# Designing a minibinder against a YjbF family lipoprotein

The target was a YjbF family lipoprotein from Roseobacteraceae.

Target sequence: MSAILKRRFGLALIASLALAACGSEPNPAVDYLKGVVGGAKTDSNAGGVVTADQTAQVLAATPSPVEFVNIEARNSQALMIGIEQNGPYSTYGTAARQSLVLRSGMITATRGLGGDLMSSEEDALLRAVQSRQAGNAGYQMHFLTPGDETKTLSFQCSVVPGGTQAIKAGEINSGGTVMTATCRGEGGQFDNTYVVDKRGTILAGRQWVGFTIGFIGTQALRR

Starting binder: MKNLKLVKAHVFPIEKLPGGLIEYEVWFTAKDDDGKFKVKRVFVIPMKKKFDANEIFKKEFER

A model of the two together, with the target as the first chain:
């Protein structure tokens, strides 16, 4: 099925390029790799609680997008900063080398959390959530086994609109429809929630990202 | 087969290297006439160059 011969060249590093680039724009990926989030020291978030003062510091120190996240099972909060943008996919990272990839606020991948969501097939679910109407959508989540093989969990999700919710956090002062996706599949059942504005942007949510990590709460602070 | 297209890319900075370089892990989702597939690659790019997943995908898989 896949091009096995092409995979033999999959580790093609453009690595031999030792190009010394001088004096240009800050790269938020560099700050991320140094353990600096928006100019703030990494230890300010090590306790697992984000304060209003830390939030203000980070928002003042960087123009990048900022997302508040809470890993519920770990009682661990963090401010994540946009470090890469690739089409509609935005990579956000912490000072502790943890990252999420968001698409319009939907989590599509994680890294550095252990038992990570390696990728997903989110198109149908995202469109159903963004419609702010009742609907159904397939959804797939990809994980790695200890043997480096892809394990796919497939779900069928029922999406329903609820009430509205105001969002006043960081630079966000708006609101949206609370959308609930009930997803059932081989791995069980979970409910995700999303607060979706009229443009289809997810401003806040509670999203399951696998059995190891569990639910991640998200709140946009700057988009 | 041919008609290879990039569907999505998840881009993760991994490491800062000497000489102003950054190592990236990239998970591509692509499709061709046979269907969708996912492939992981590692690239090393100067830190001053903006990472462009489409450009890199074309150089890696399309000629």

All structures and changes in binding were computed, and none was confirmed by measurement.

## The binder's first and third strands

In round 1, assuming the binder acquired p.Val39Ile, the complex was predicted to be about as stable as before. Neither side chain made steady target contact from this third-strand position. The pose shifted, but the starting design remained the baseline.

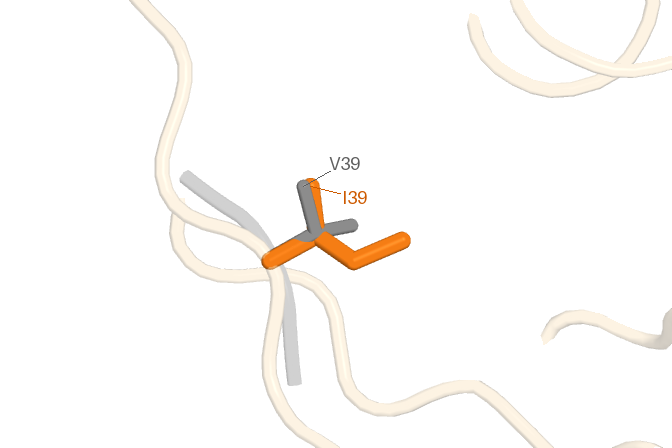
The p.Val39Ile swap, with no target residue close enough to draw; close-ups show old side chains gray, new ones orange and target residues blue. These views use one predicted model apiece and draw its polar contacts as dashes; the text goes by what most predictions agree on, which may be fewer bonds.

In round 2, the p.Ile14Leu variant was predicted to bind about as well, and was not kept. The pose moved, yet this first-strand position still hydrogen-bonded to target Arg97 through its backbone, which either residue could supply.

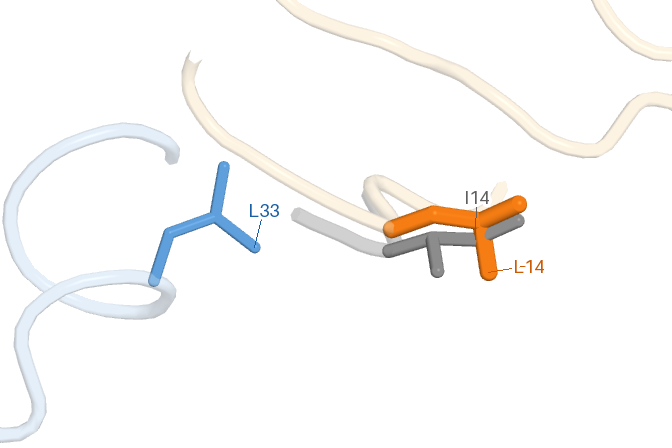
The p.Ile14Leu swap near target Leu33.

In round 3, introducing p.Lys38Gln gave a predicted improvement in binding. On the third strand, lysine had hydrogen-bonded to target Ser119, formed a salt bridge with Glu121 and lain against His142. Glutamine kept only the His142 contact, while binder Trp27 gained packing and a hydrogen bond with target Ser119. The shorter, neutral side chain may have made room for the tryptophan. This variant became the baseline.

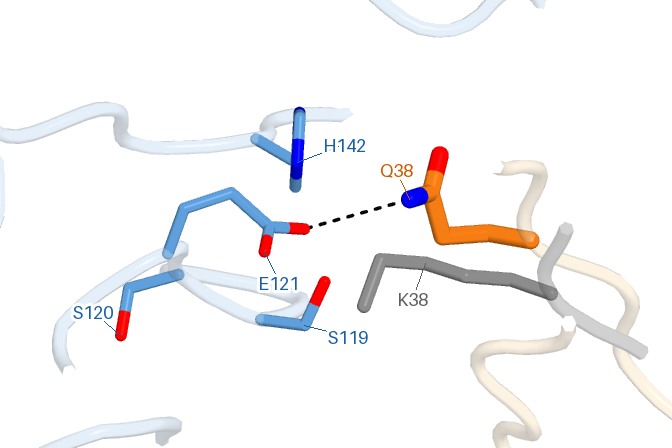
The p.Lys38Gln swap with target Ser119, Ser120, Glu121 and His142.

## The second strand

In round 4, p.Tyr24Leu amounted to a predicted downgrade and was dropped. Tyrosine had hydrogen-bonded to target Glu84, whereas leucine, lacking a hydroxyl, found no lasting partner. The salt bridge from binder Glu15 to target Arg97 also disappeared.

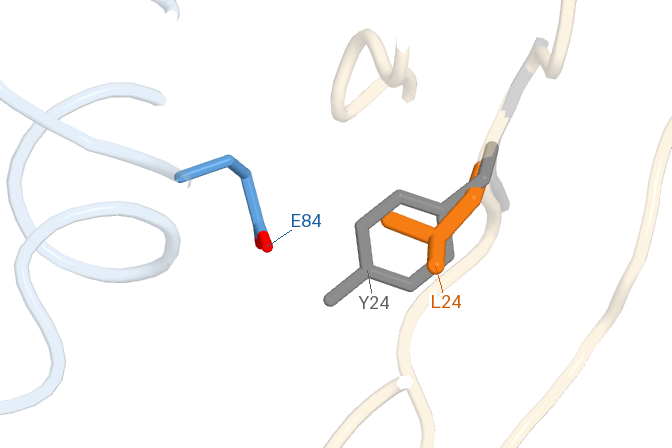
The p.Tyr24Leu swap beside target Glu84.

In round 5, with p.Glu25Phe on the binder, computed affinity fell below the baseline, which stayed in place. A salt bridge to target Arg111 gave way to packing against Met118, and binder Ala9 lost a backbone hydrogen bond to target Asn86. Hydrophobic contact apparently could not repay the lost charge pairing.

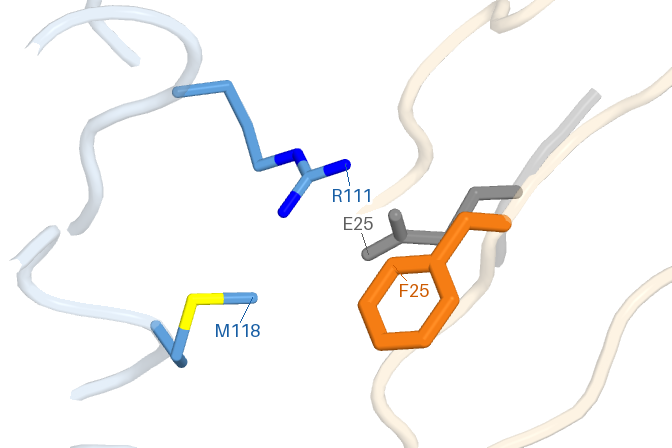
The p.Glu25Phe swap with target Arg111 and Met118.

## Packing and polar contacts across the strands

In round 6, predicted binding after p.Pro13Leu, p.Met47Ile and p.Ala53Asn was far weaker, and the set was rejected. Proline had nestled among target Ala29, Tyr32, Leu33, Ile83 and Glu84. Methionine, in a binder loop, had touched target Val30 and made a backbone hydrogen bond to Asn27. Neither replacement held a contact in the shifted pose, although the asparagine, on the binder's helix, hydrogen-bonded to target Asn86. Losing the proline's snug fit was a plausible cause, but no swap was isolated.

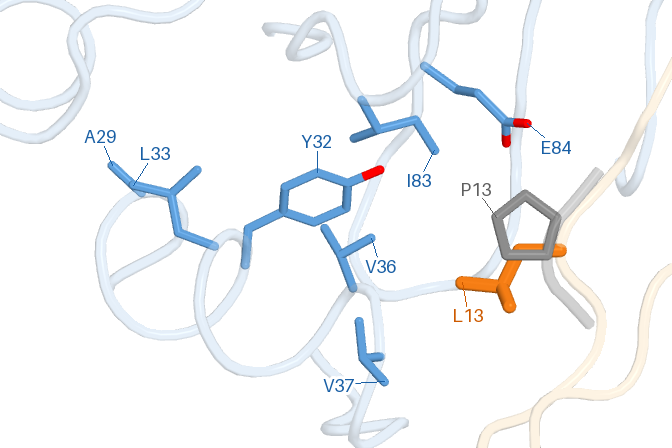
The p.Pro13Leu swap with target residues including Ala29, Tyr32, Leu33, Ile83 and Glu84.

In round 7, a binder acquiring p.Lys8Arg, p.Ile22Gln and p.Lys36Arg was expected to form a far less stable complex, so none was kept. Lys8 had rested on target Tyr89, hydrogen-bonded to the Ser120 backbone and paired with Glu122. Arg8 added salt bridges to target Glu121 and Asp123, but lost the Ser120 bond and approached the like-charged Arg103. Gln22 gave up isoleucine's contact with target Leu33, while Arg36 preserved a bridge to Glu121. Binder Pro13 also left target Ala29, Tyr32 and Leu33. Extra salt bridges did not rescue this combination.

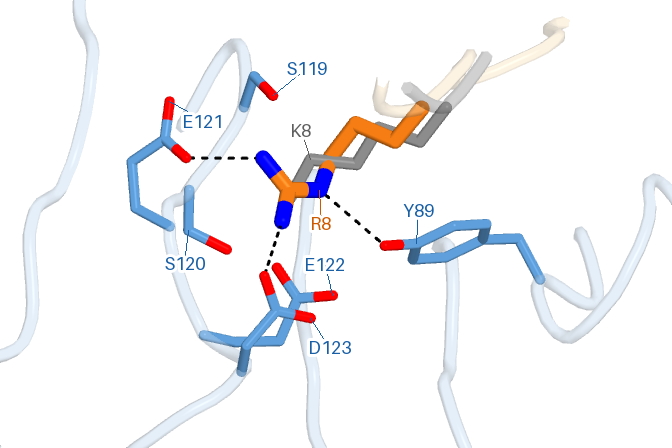
The p.Lys8Arg swap with target Tyr89 and Ser119 through Asp123.

In round 8, the variant carrying p.Lys8Thr, p.Tyr24Ala and p.Gln38Pro was predicted to bind far worse and was discarded. It could not be placed reliably, leaving its contacts unknown. The swaps removed side chains that had engaged target Glu122, Glu84 and His142, respectively, and proline can disrupt a strand, so several causes were possible.

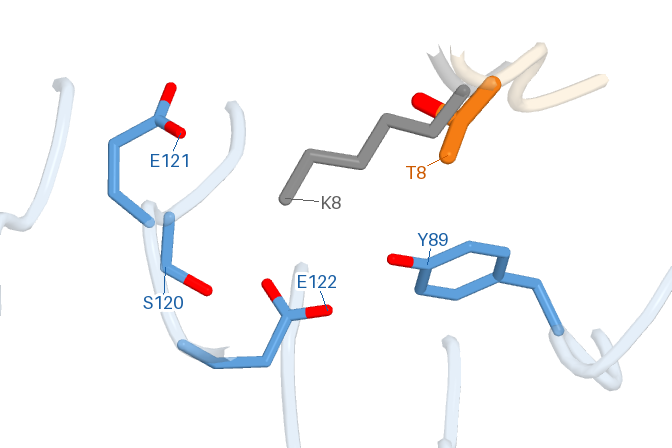
The p.Lys8Thr swap laid onto the earlier pose, with target Tyr89, Ser120, Glu121 and Glu122.

In round 9, introducing p.Phe12Leu brought a large predicted decline, and the baseline stood. The first-strand ring had covered target Thr91, Val101 and Arg111, but leucine reached only Arg111. As the pose shifted, binder His10 traded target Tyr89, Thr108 and Ser119 for Ser99 and Leu100. A broad aromatic face probably helped seat the strand.

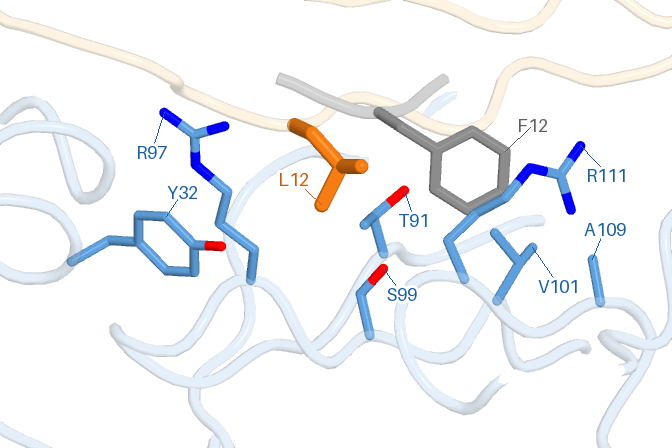
The p.Phe12Leu swap with target residues including Thr91, Val101 and Arg111.

In round 10, p.Trp27Ile counted as a modelled downgrade and was set aside. On the second strand, tryptophan had spanned target Met118, Ser119 and Leu144 and hydrogen-bonded to Ser119. Isoleucine retained only Met118, and the pose moved. Both the indole's size and its hydrogen bonding may have mattered.

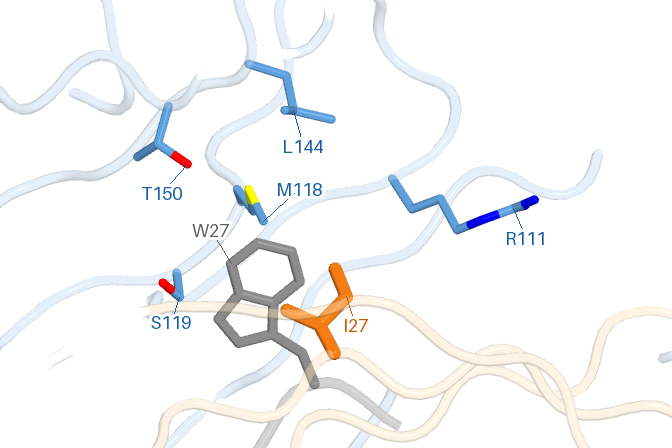
The p.Trp27Ile swap with target Arg111, Met118, Ser119, Leu144 and Thr150.

In round 11, with p.Lys8Ile on the binder, predicted affinity dropped far below the baseline, which was retained. No trustworthy pose emerged. Isoleucine's side chain could supply neither the hydrogen bond to target Ser120 nor the charge for Glu122. Made alone, this swap suggested that the lysine itself was important.

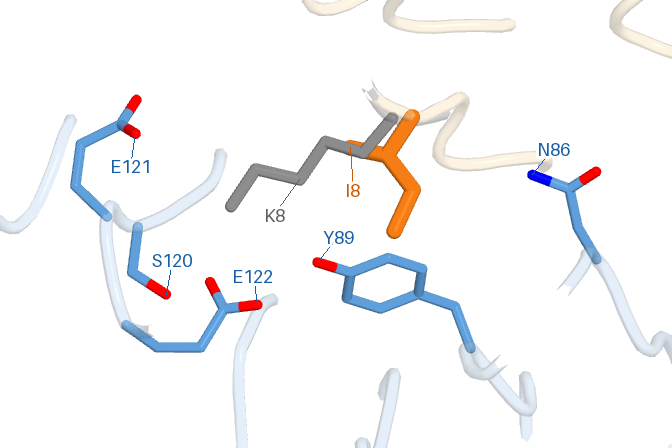
The p.Lys8Ile swap laid onto the earlier pose, with target Asn86, Tyr89, Ser120, Glu121 and Glu122.

## A binder loop and the target's helix

In round 12, computed binding after p.Lys48His was about the same, so the lysine stayed. Neither residue engaged the target consistently from this loop, which probably explained the indifference.

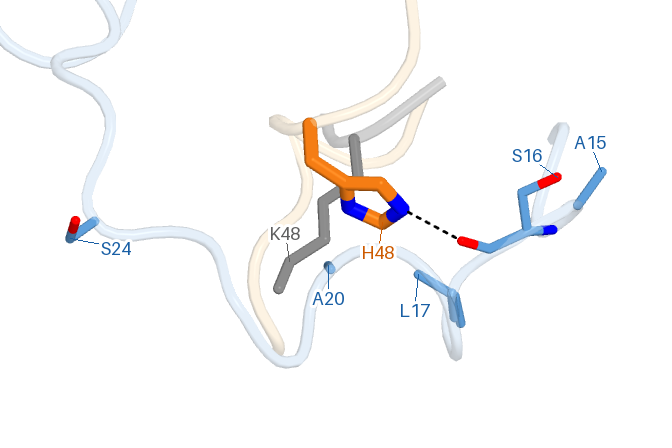
The p.Lys48His swap near target Ala15, Ser16, Leu17, Ala20 and Ser24.

In round 13, assuming the binder took on p.Lys16Arg, the modelled complex was about as stable, and the baseline was unchanged. This first-strand lysine had lain along the target's helix at Val30, Leu33 and Lys34. Arginine kept Leu33 and Lys34 in a shifted pose, suggesting that another long side chain could serve.

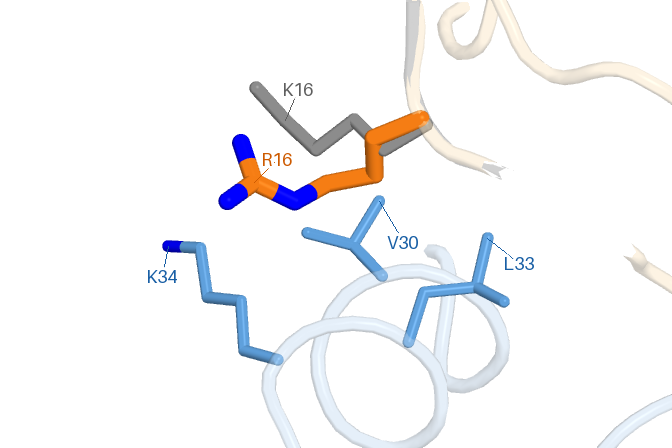
The p.Lys16Arg swap, with the old binder laid onto the new pose beside target Val30, Leu33 and Lys34.

In round 14, the variant with p.Pro13Ser, p.Glu15Asp and p.Lys36Arg was predicted to bind far worse and was rejected. Its placement was too uncertain to read contacts. Serine offered less hydrophobic surface than proline, and aspartate had less reach toward target Arg97 than glutamate, while arginine retained the charge that had paired with target Glu121. Their effects could not be separated.

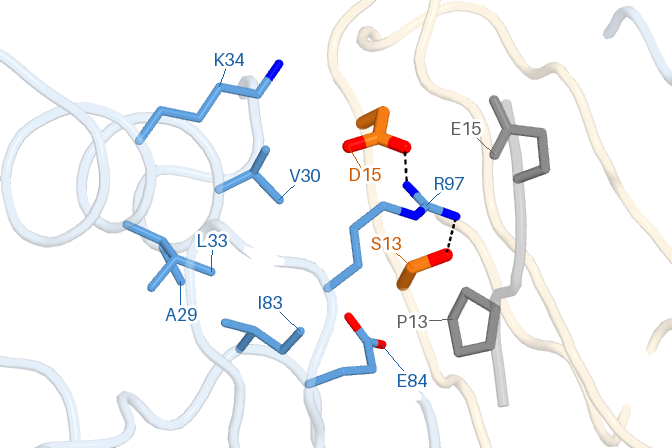
The p.Pro13Ser and p.Glu15Asp swaps with target residues including Ala29, Leu33, Ile83, Glu84 and Arg97.

In round 15, introducing p.Lys16Asp produced a predicted decline, and it was not adopted. Aspartate formed a salt bridge with target Arg97 but abandoned the helix. The pose shifted, and binder Pro13 lost target Ala29, Tyr32 and Leu33. Unlike lysine or arginine, the short acid seemed unable to hold this packing together.

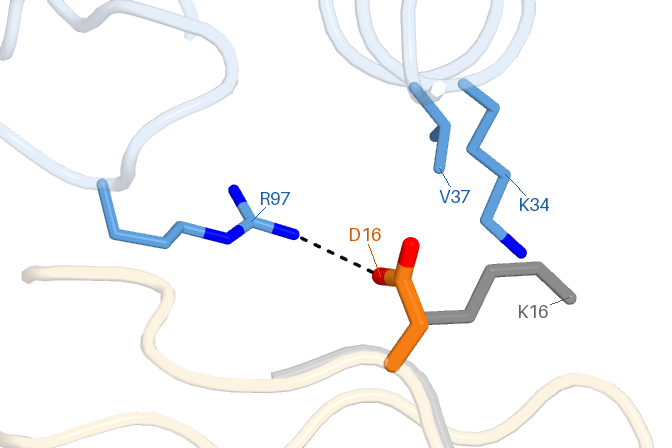
The p.Lys16Asp swap, with the old binder laid onto the new pose beside target Lys34, Val37 and Arg97.

## Aliphatic positions on the strands

In round 16, p.Val11Leu, p.Val26Ile and p.Val39Ile together were a predicted upgrade and became the baseline. Leu11 kept valine's contact with target Asn86 and backbone hydrogen bond to Thr91, and additionally reached Glu84. Positions 26 and 39 had no stable target contact before or after. The leucine's reach may have helped, as might packing within the binder, but neither explanation was tested separately.

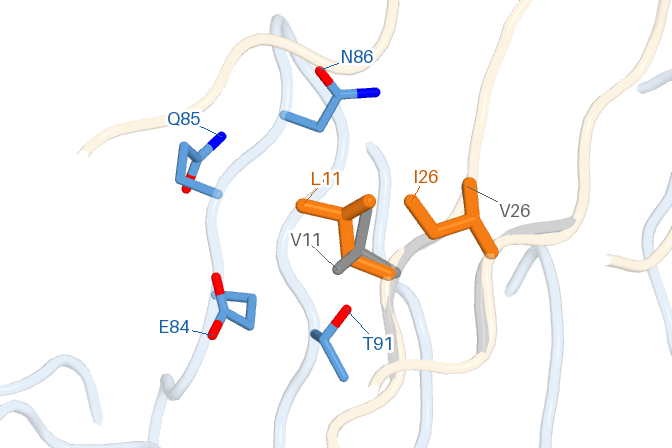
The p.Val11Leu and p.Val26Ile swaps with target Glu84, Gln85, Asn86 and Thr91.

## What the target wants

The best design carried p.Val11Leu, p.Val26Ile, p.Lys38Gln and p.Val39Ile, and was predicted to bind far better than the start.

Final binder: MKNLKLVKAHLFPIEKLPGGLIEYEIWFTAKDDDGKFQIKRVFVIPMKKKFDANEIFKKEFER

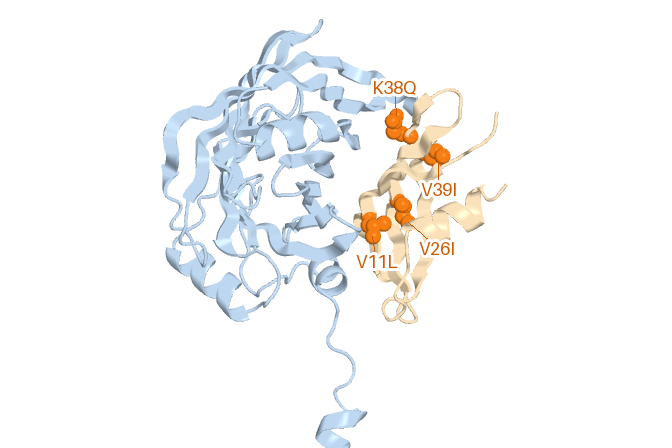
The final complex, with the target pale blue, the binder pale orange and side chains differing from the start as orange spheres.

The predictions favored a first strand held by backbone hydrogen bonds to target Asn86, Thr91 and Arg97. Along it, they favored binder Lys8 facing target Ser120 and Glu122, an aromatic ring at position 12 over target Val101, and a long, basic side chain at position 16 against the target's helix. Binder His10 and Pro13 packed extensively, though neither was swapped alone, and Leu11 belonged to a favorable combination.

Elsewhere, the predictions favored binder Tyr24 for hydrogen bonding to target Glu84, binder Glu25 for pairing with target Arg111, bulky Trp27 over target Met118, Ser119 and Leu144, and neutral Gln38 beside target His142. Conservative swaps at binder positions 14, 39 and 48 mattered little on their own. The predictions argued against shrinking the aromatic residues, replacing Lys8 or Glu25 with hydrophobic ones, and gaining salt bridges at the expense of packing around Pro13.